Q: The starting design is a 118-residue nanobody against a DUF4388 domain-containing protein from Nitrospirota.

Target: MAVLKVFADVLQDFHEKKKNGALYVSVAVASENLIRFYFRDGEIYHLSYGATADRECLDILDCYDLDKAVYFDGMKSAVASSTLPRTRDLISAIRRTGKNVFID

Nanobody: QVQLVETGGGLVQAGGSLRLSCATSGFLGGIIKMGWYRQAPGKERELVASILSSGLIAYADSVKGRFTISRDNAKNTISLEMNSLKPDDTAVYYCNIRQGYFGGVDNWGQGTQVTVSS

How does it sit?

A: These structures and binding effects are computed, and only experiments could confirm them. Numbering is sequential along each chain, with no antibody scheme.

The nanobody covers a helical stretch of the target. In CDR1, I32 and K33 rest on target C63. In CDR2, L52 lies against target D59, I60, C63 and Y64, while S50 hydrogen-bonds to target Y64, and S53 and S54 to target D59. In CDR3, R98 forms a salt bridge with target D62, and F102 nestles among target L58, D62, A93, I94 and T97.

Q: Is the K33F/Y101K variant predicted to bind weaker than the starting design, or stronger?

A: Much stronger, by prediction. K33 touches only target C63, whereas F33 also reaches target Y64, plausibly giving that aromatic side chain a better nonpolar partner. Y101 leans on target D59, but K101 only grazes the acidic D59 and D62. The hydrogen bonds from S53 and the S54 backbone to target D59 are lost. Neither replacement can be credited alone, and both enter the parent sequence, the best design so far.

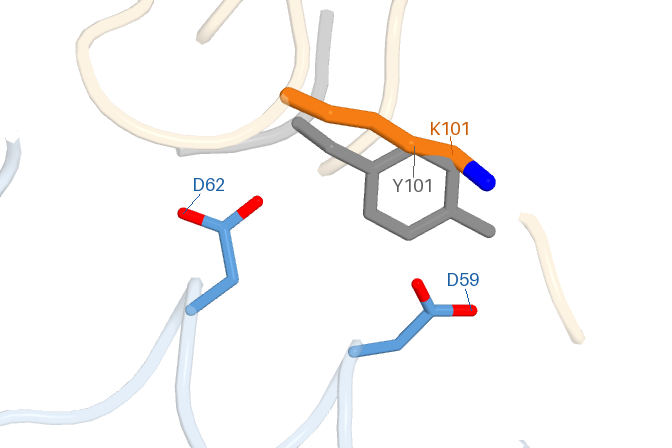
Y101K beside target D59 and D62, with the old side chain gray, the new one orange and target residues blue. Here and below, any dashes link polar atoms that lie close in one sampled model; the text follows the consensus of the predictions, so the two can differ.

Q: Would Y59F/F102P be expected to bind better or worse than the parent sequence?

A: Far worse, by prediction, with no reliable pose. The nanobody's Y59 only brushes target V29 and A30, but F102 has extensive packing and backbone hydrogen bonds to target D62 and R96. Proline lacks both the aromatic ring and a backbone NH, making it the likelier culprit.

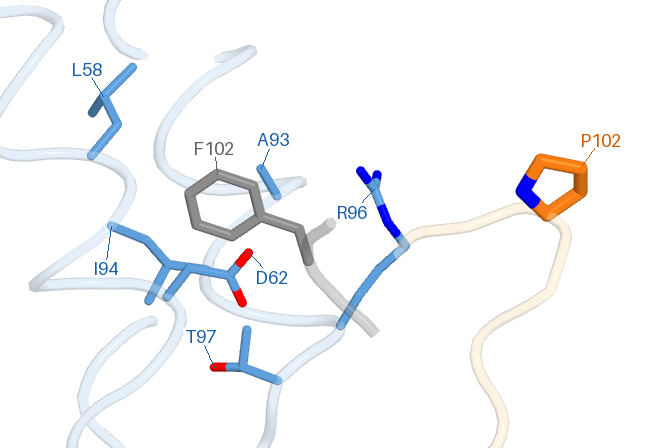
F102P overlaid on the parent's pose, with target L58, D62, A93, I94, R96 and T97.

Q: So if I introduce F102I, does predicted binding go down?

A: Yes, predicted binding drops sharply, and no dependable pose emerges. Isoleucine is hydrophobic too, so the site between the target's helices seems to need the size or flat shape of phenylalanine.

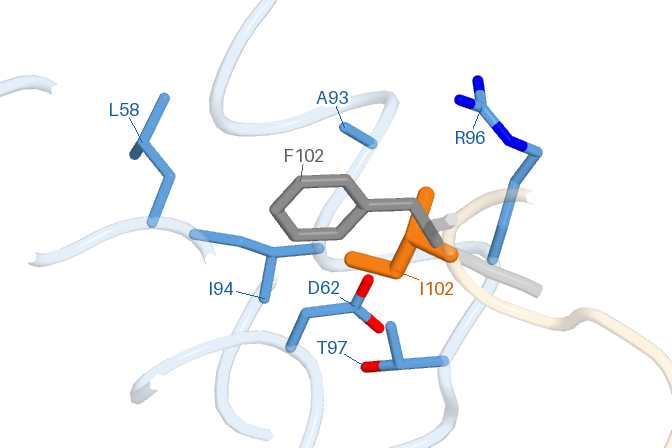
F102I overlaid on the parent's pose, among target L58, D62, A93, I94, R96 and T97.

Q: Determine whether computed binding rises after S53R.

A: Yes, it is predicted to rise. S53 has no steady contact in the parent sequence, while the long, positive arginine lies against target D59 and forms a salt bridge with it. R98 also regains its bridge to target D62 and is no longer close to the like charge of target K99. Charge pairing probably explains the gain, and S53R is kept.

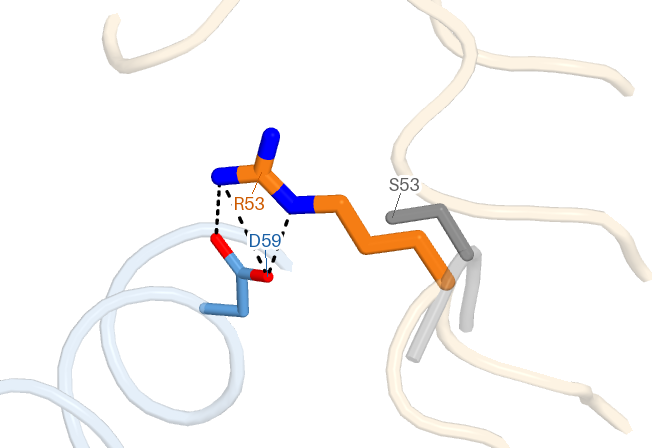
S53R with target D59.

Q: Explain what F102L/G103S does to predicted binding.

A: It greatly impairs modelled binding. Leucine keeps target D62, A93 and T97 and picks up L61, but loses L58 and I94. S103 hydrogen-bonds to the backbone of target R96, which glycine hardly touches. Poorer filling of the F102 site is a reasonable explanation, though the serine may contribute.

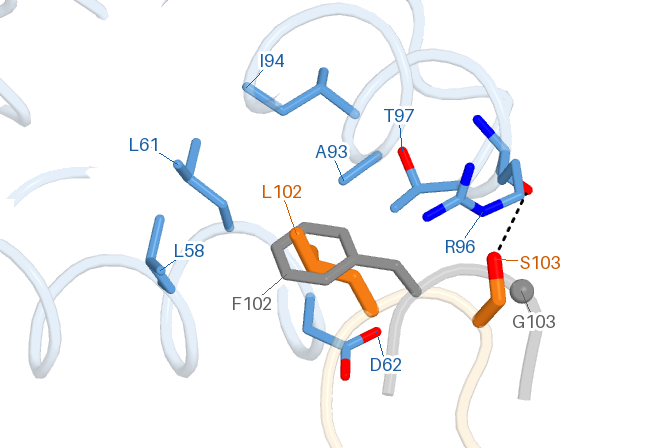
F102L/G103S with target L58, L61, D62, A93, I94, R96 and T97.

Q: Is the nanobody predicted to be a worse binder after F33Y/L56I?

A: Yes, it is expected to bind worse. Y33 keeps target C63 but loses Y64, and position 56 in CDR2 trades target Y49 for I60. The nanobody's L47 and S50 also let go of target Y64. Disturbed packing around that tyrosine may be the cost, but either replacement could cause it.

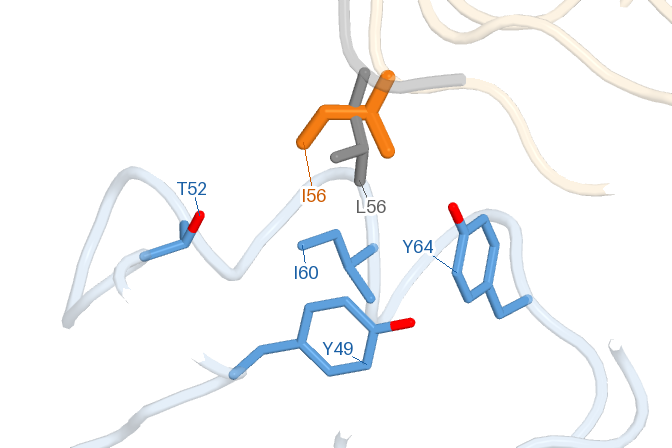
L56I with target Y49, T52, I60 and Y64.

Q: Would A58M/G103A be expected to bind weaker than the parent sequence, or stronger?

A: Stronger, as modelled. In CDR2, A58 reaches only target Y64, while the longer, flexible methionine spans target V29, Y49 and Y64. A103 settles against target R96, although F102 loses its backbone hydrogen bond to that residue. The nanobody's framework D61 also engages the target loop from V29 to S31. Broader packing probably helps, with the credit undivided, and both replacements join the parent sequence.

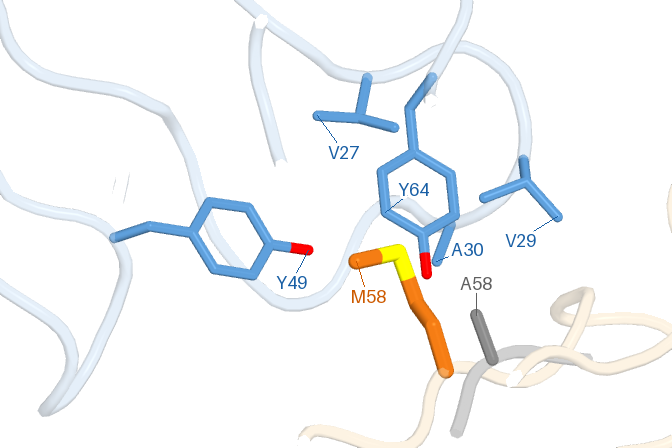
A58M with target V27, V29, A30, Y49 and Y64.

Q: Is I32L/L52P predicted to bind better or worse?

A: Far worse, according to the prediction, which finds no convincing pose. In the parent sequence, I32 touches target C63, and L52 covers target D59, I60, C63 and Y64. Proline could remove that central packing and distort CDR2, though this pair does not separate it from I32L.

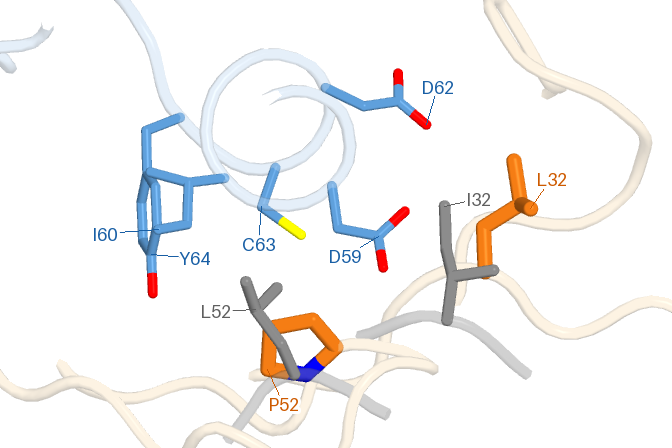
I32L/L52P with target D59, I60, D62, C63 and Y64.

Q: So if I introduce I32M/Y59F, does modelled binding go down?

A: Yes, computed binding drops. M32 only skims target C63, where isoleucine sits snugly. F59, like the tyrosine before it, has little contact with target V29 and A30. The nanobody's D61 loosens from that loop, and R98 loses its salt bridge to target D62. These losses may explain the drop, but cannot be assigned to one replacement.

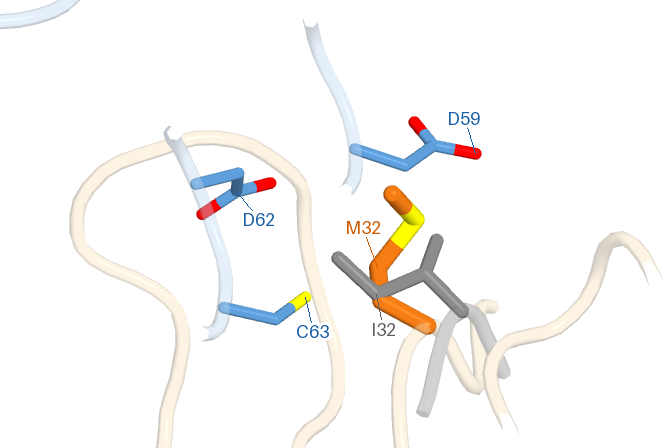
I32M with target D59, D62 and C63.

Q: Determine whether computed binding rises after S50W.

A: No, it is predicted to fall steeply, leaving no trustworthy pose. The small S50 sits against target Y64 and hydrogen-bonds to it. Tryptophan removes the hydroxyl and is probably too bulky for that space.

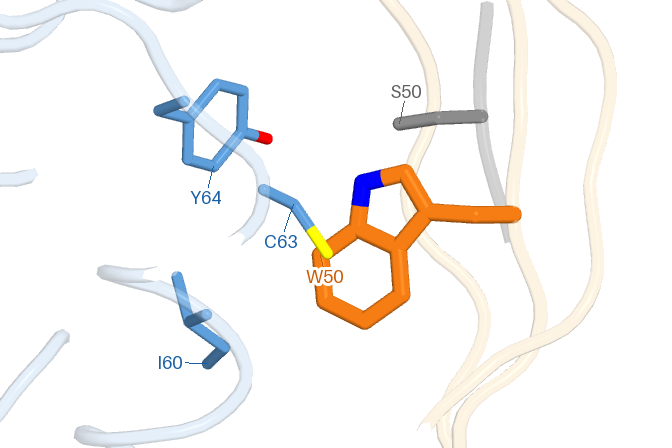
S50W with target I60, C63 and Y64.

Q: Explain what L52I/R98Q does to modelled binding.

A: It severely impairs predicted binding. I52 touches the same target residues as leucine. Neutral Q98, however, loses both the salt bridge and the backbone hydrogen bond to target D62, and just brushes C63. F102 also slips off target I94. The contacts point toward the missing arginine, although a subtler cost from isoleucine remains possible.

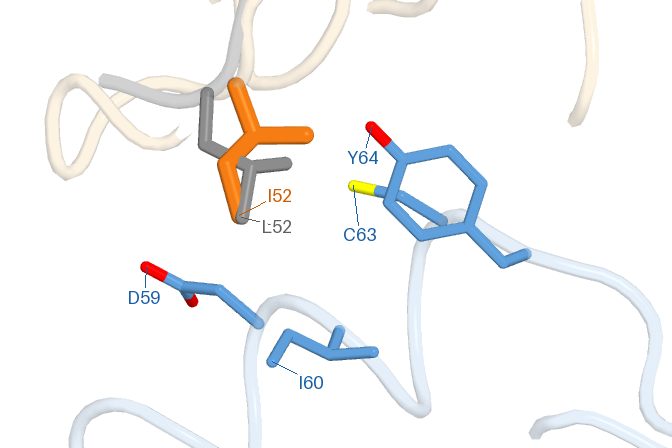
L52I with target D59, I60, C63 and Y64.

Q: Is it expected to be a worse binder after F33N/M58I?

A: Yes, much worse in the model. The small, polar N33 keeps target C63 but loses Y64. I58 holds target Y49 and Y64, exchanging V29 for I60. Nearby, L52 leaves target C63, and F102 loses its backbone hydrogen bond to target D62. Thinner nonpolar cover over target C63 and Y64 is a plausible cause.

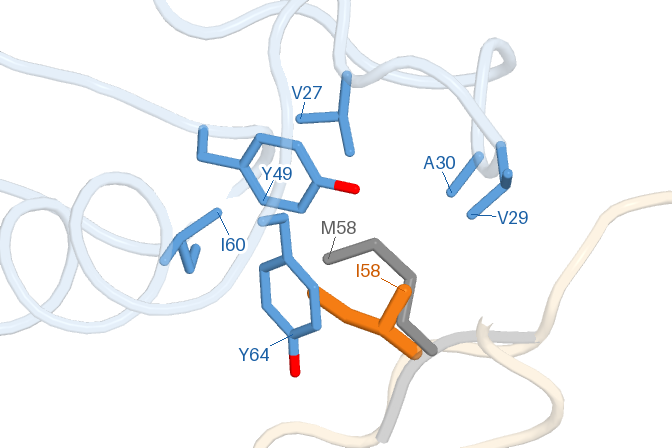
M58I with target V27, V29, A30, Y49, I60 and Y64.

Q: Is I32K/L56F predicted to bind weaker or stronger?

A: Much weaker, as computed. K32 keeps target C63 and adds a salt bridge to D62, while F56 extends from target I60 to Y49 and Y64. Yet R53 loses its bridge to target D59, and the nanobody's D61 and R98 lose hydrogen bonds to the backbones of target V29 and D62. The new contacts may displace more useful ones, though that does not clearly explain so large a loss.

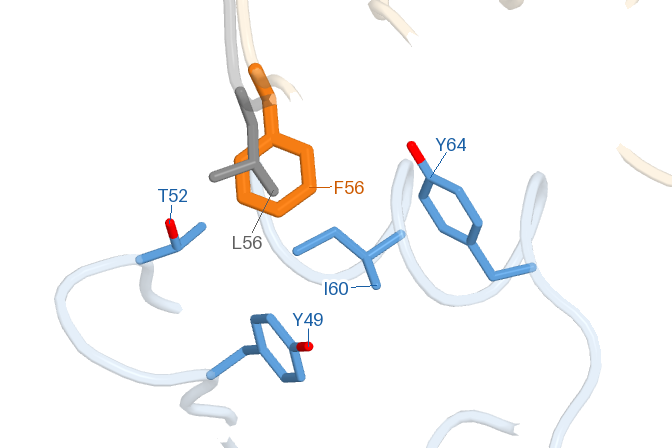
L56F with target Y49, T52, I60 and Y64.

Q: Would R53I/F102G be expected to bind better or worse?

A: Far worse, as modelled, with no settled pose. Isoleucine cannot make R53's salt bridge to target D59, and glycine has no side chain to fill the F102 site. Both losses could matter.

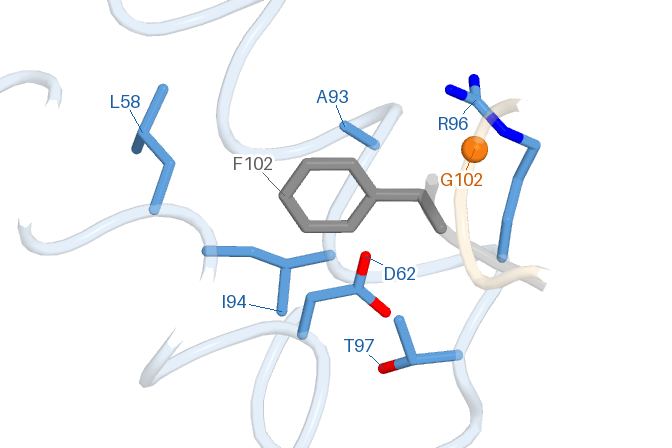
F102G overlaid on the parent's pose, with target L58, D62, A93, I94, R96 and T97.

Q: So if I introduce Y59P/F102N, does predicted binding go down?

A: Yes, a large drop is expected. P59 stays at the fringe of target V29 and A30. N102 retains the backbone hydrogen bond to target D62 and touches R96, but gives up the packing on L58, A93, I94 and T97. That hydrogen bond seems insufficient without the ring, although the proline may also do harm.

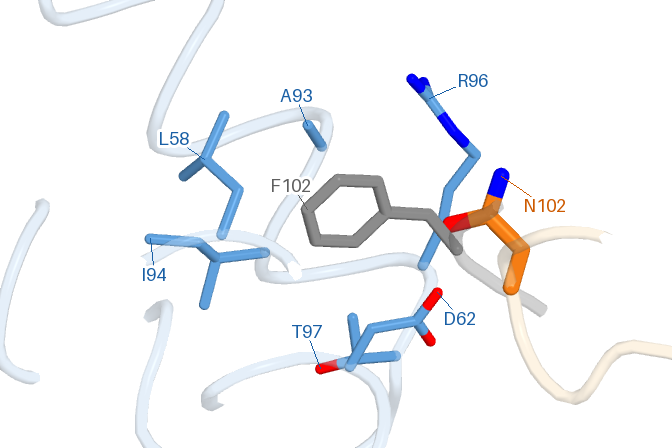
F102N with target L58, D62, A93, I94, R96 and T97.

Q: Determine whether computed binding rises after L52P.

A: No, predicted binding falls a long way, and no credible pose is found. Proline here is therefore enough to do the damage without I32L, presumably by bending CDR2 or removing leucine's cover of target D59, I60, C63 and Y64.

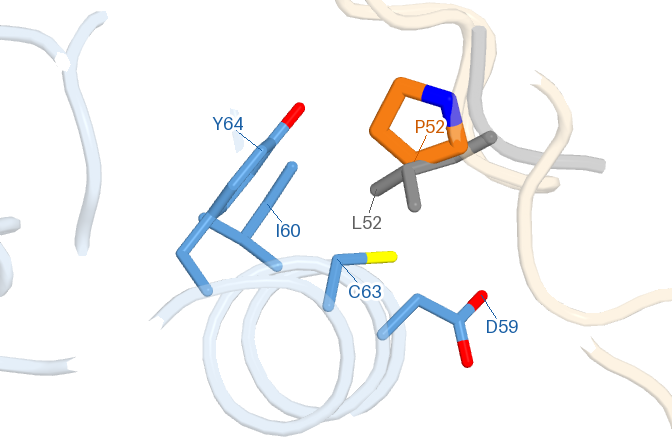
L52P with target D59, I60, C63 and Y64.

Q: Which design is best overall?

A: The one carrying K33F/S53R/A58M/Y101K/G103A. It is predicted to bind far better than the starting design, and its interface is modelled with confidence.

Final sequence: QVQLVETGGGLVQAGGSLRLSCATSGFLGGIIFMGWYRQAPGKERELVASILRSGLIMYADSVKGRFTISRDNAKNTISLEMNSLKPDDTAVYYCNIRQGKFAGVDNWGQGTQVTVSS

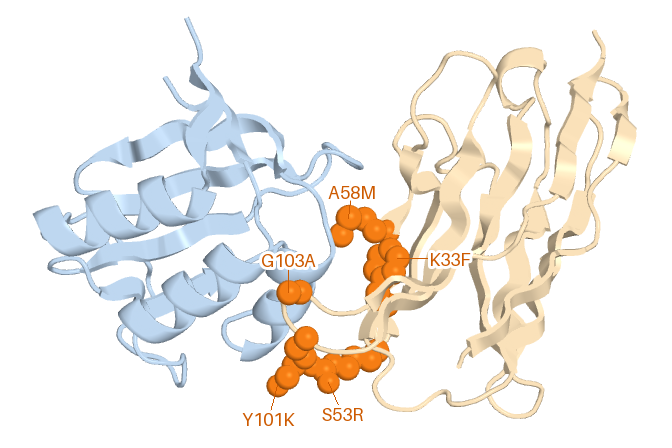
The final complex, with the target pale blue, the nanobody pale orange and side chains that differ from the start as orange spheres.

Q: What does this target want from a binder?

A: The predictions favor phenylalanine at nanobody position 102, among target L58, A93, I94 and T97. Every variant replacing it fares far worse. They also favor nonpolar cover around target C63 and Y64, supplied by I32, F33, L52 and M58, with the small S50 hydrogen-bonding to that tyrosine. The acidic target D59 and D62 suit the arginines at 53 and 98. At the edges, A103 meets target R96, and the framework D61 and K64 hold the target loop from V29 to E32.

The predictions argue against proline at 52, a bulky tryptophan at 50, and smaller side chains at 102. Less certainly, since those replacements come in pairs, they discourage removing either arginine or making position 33 more polar. Added contacts appear most useful when they leave the central packing and salt bridges intact.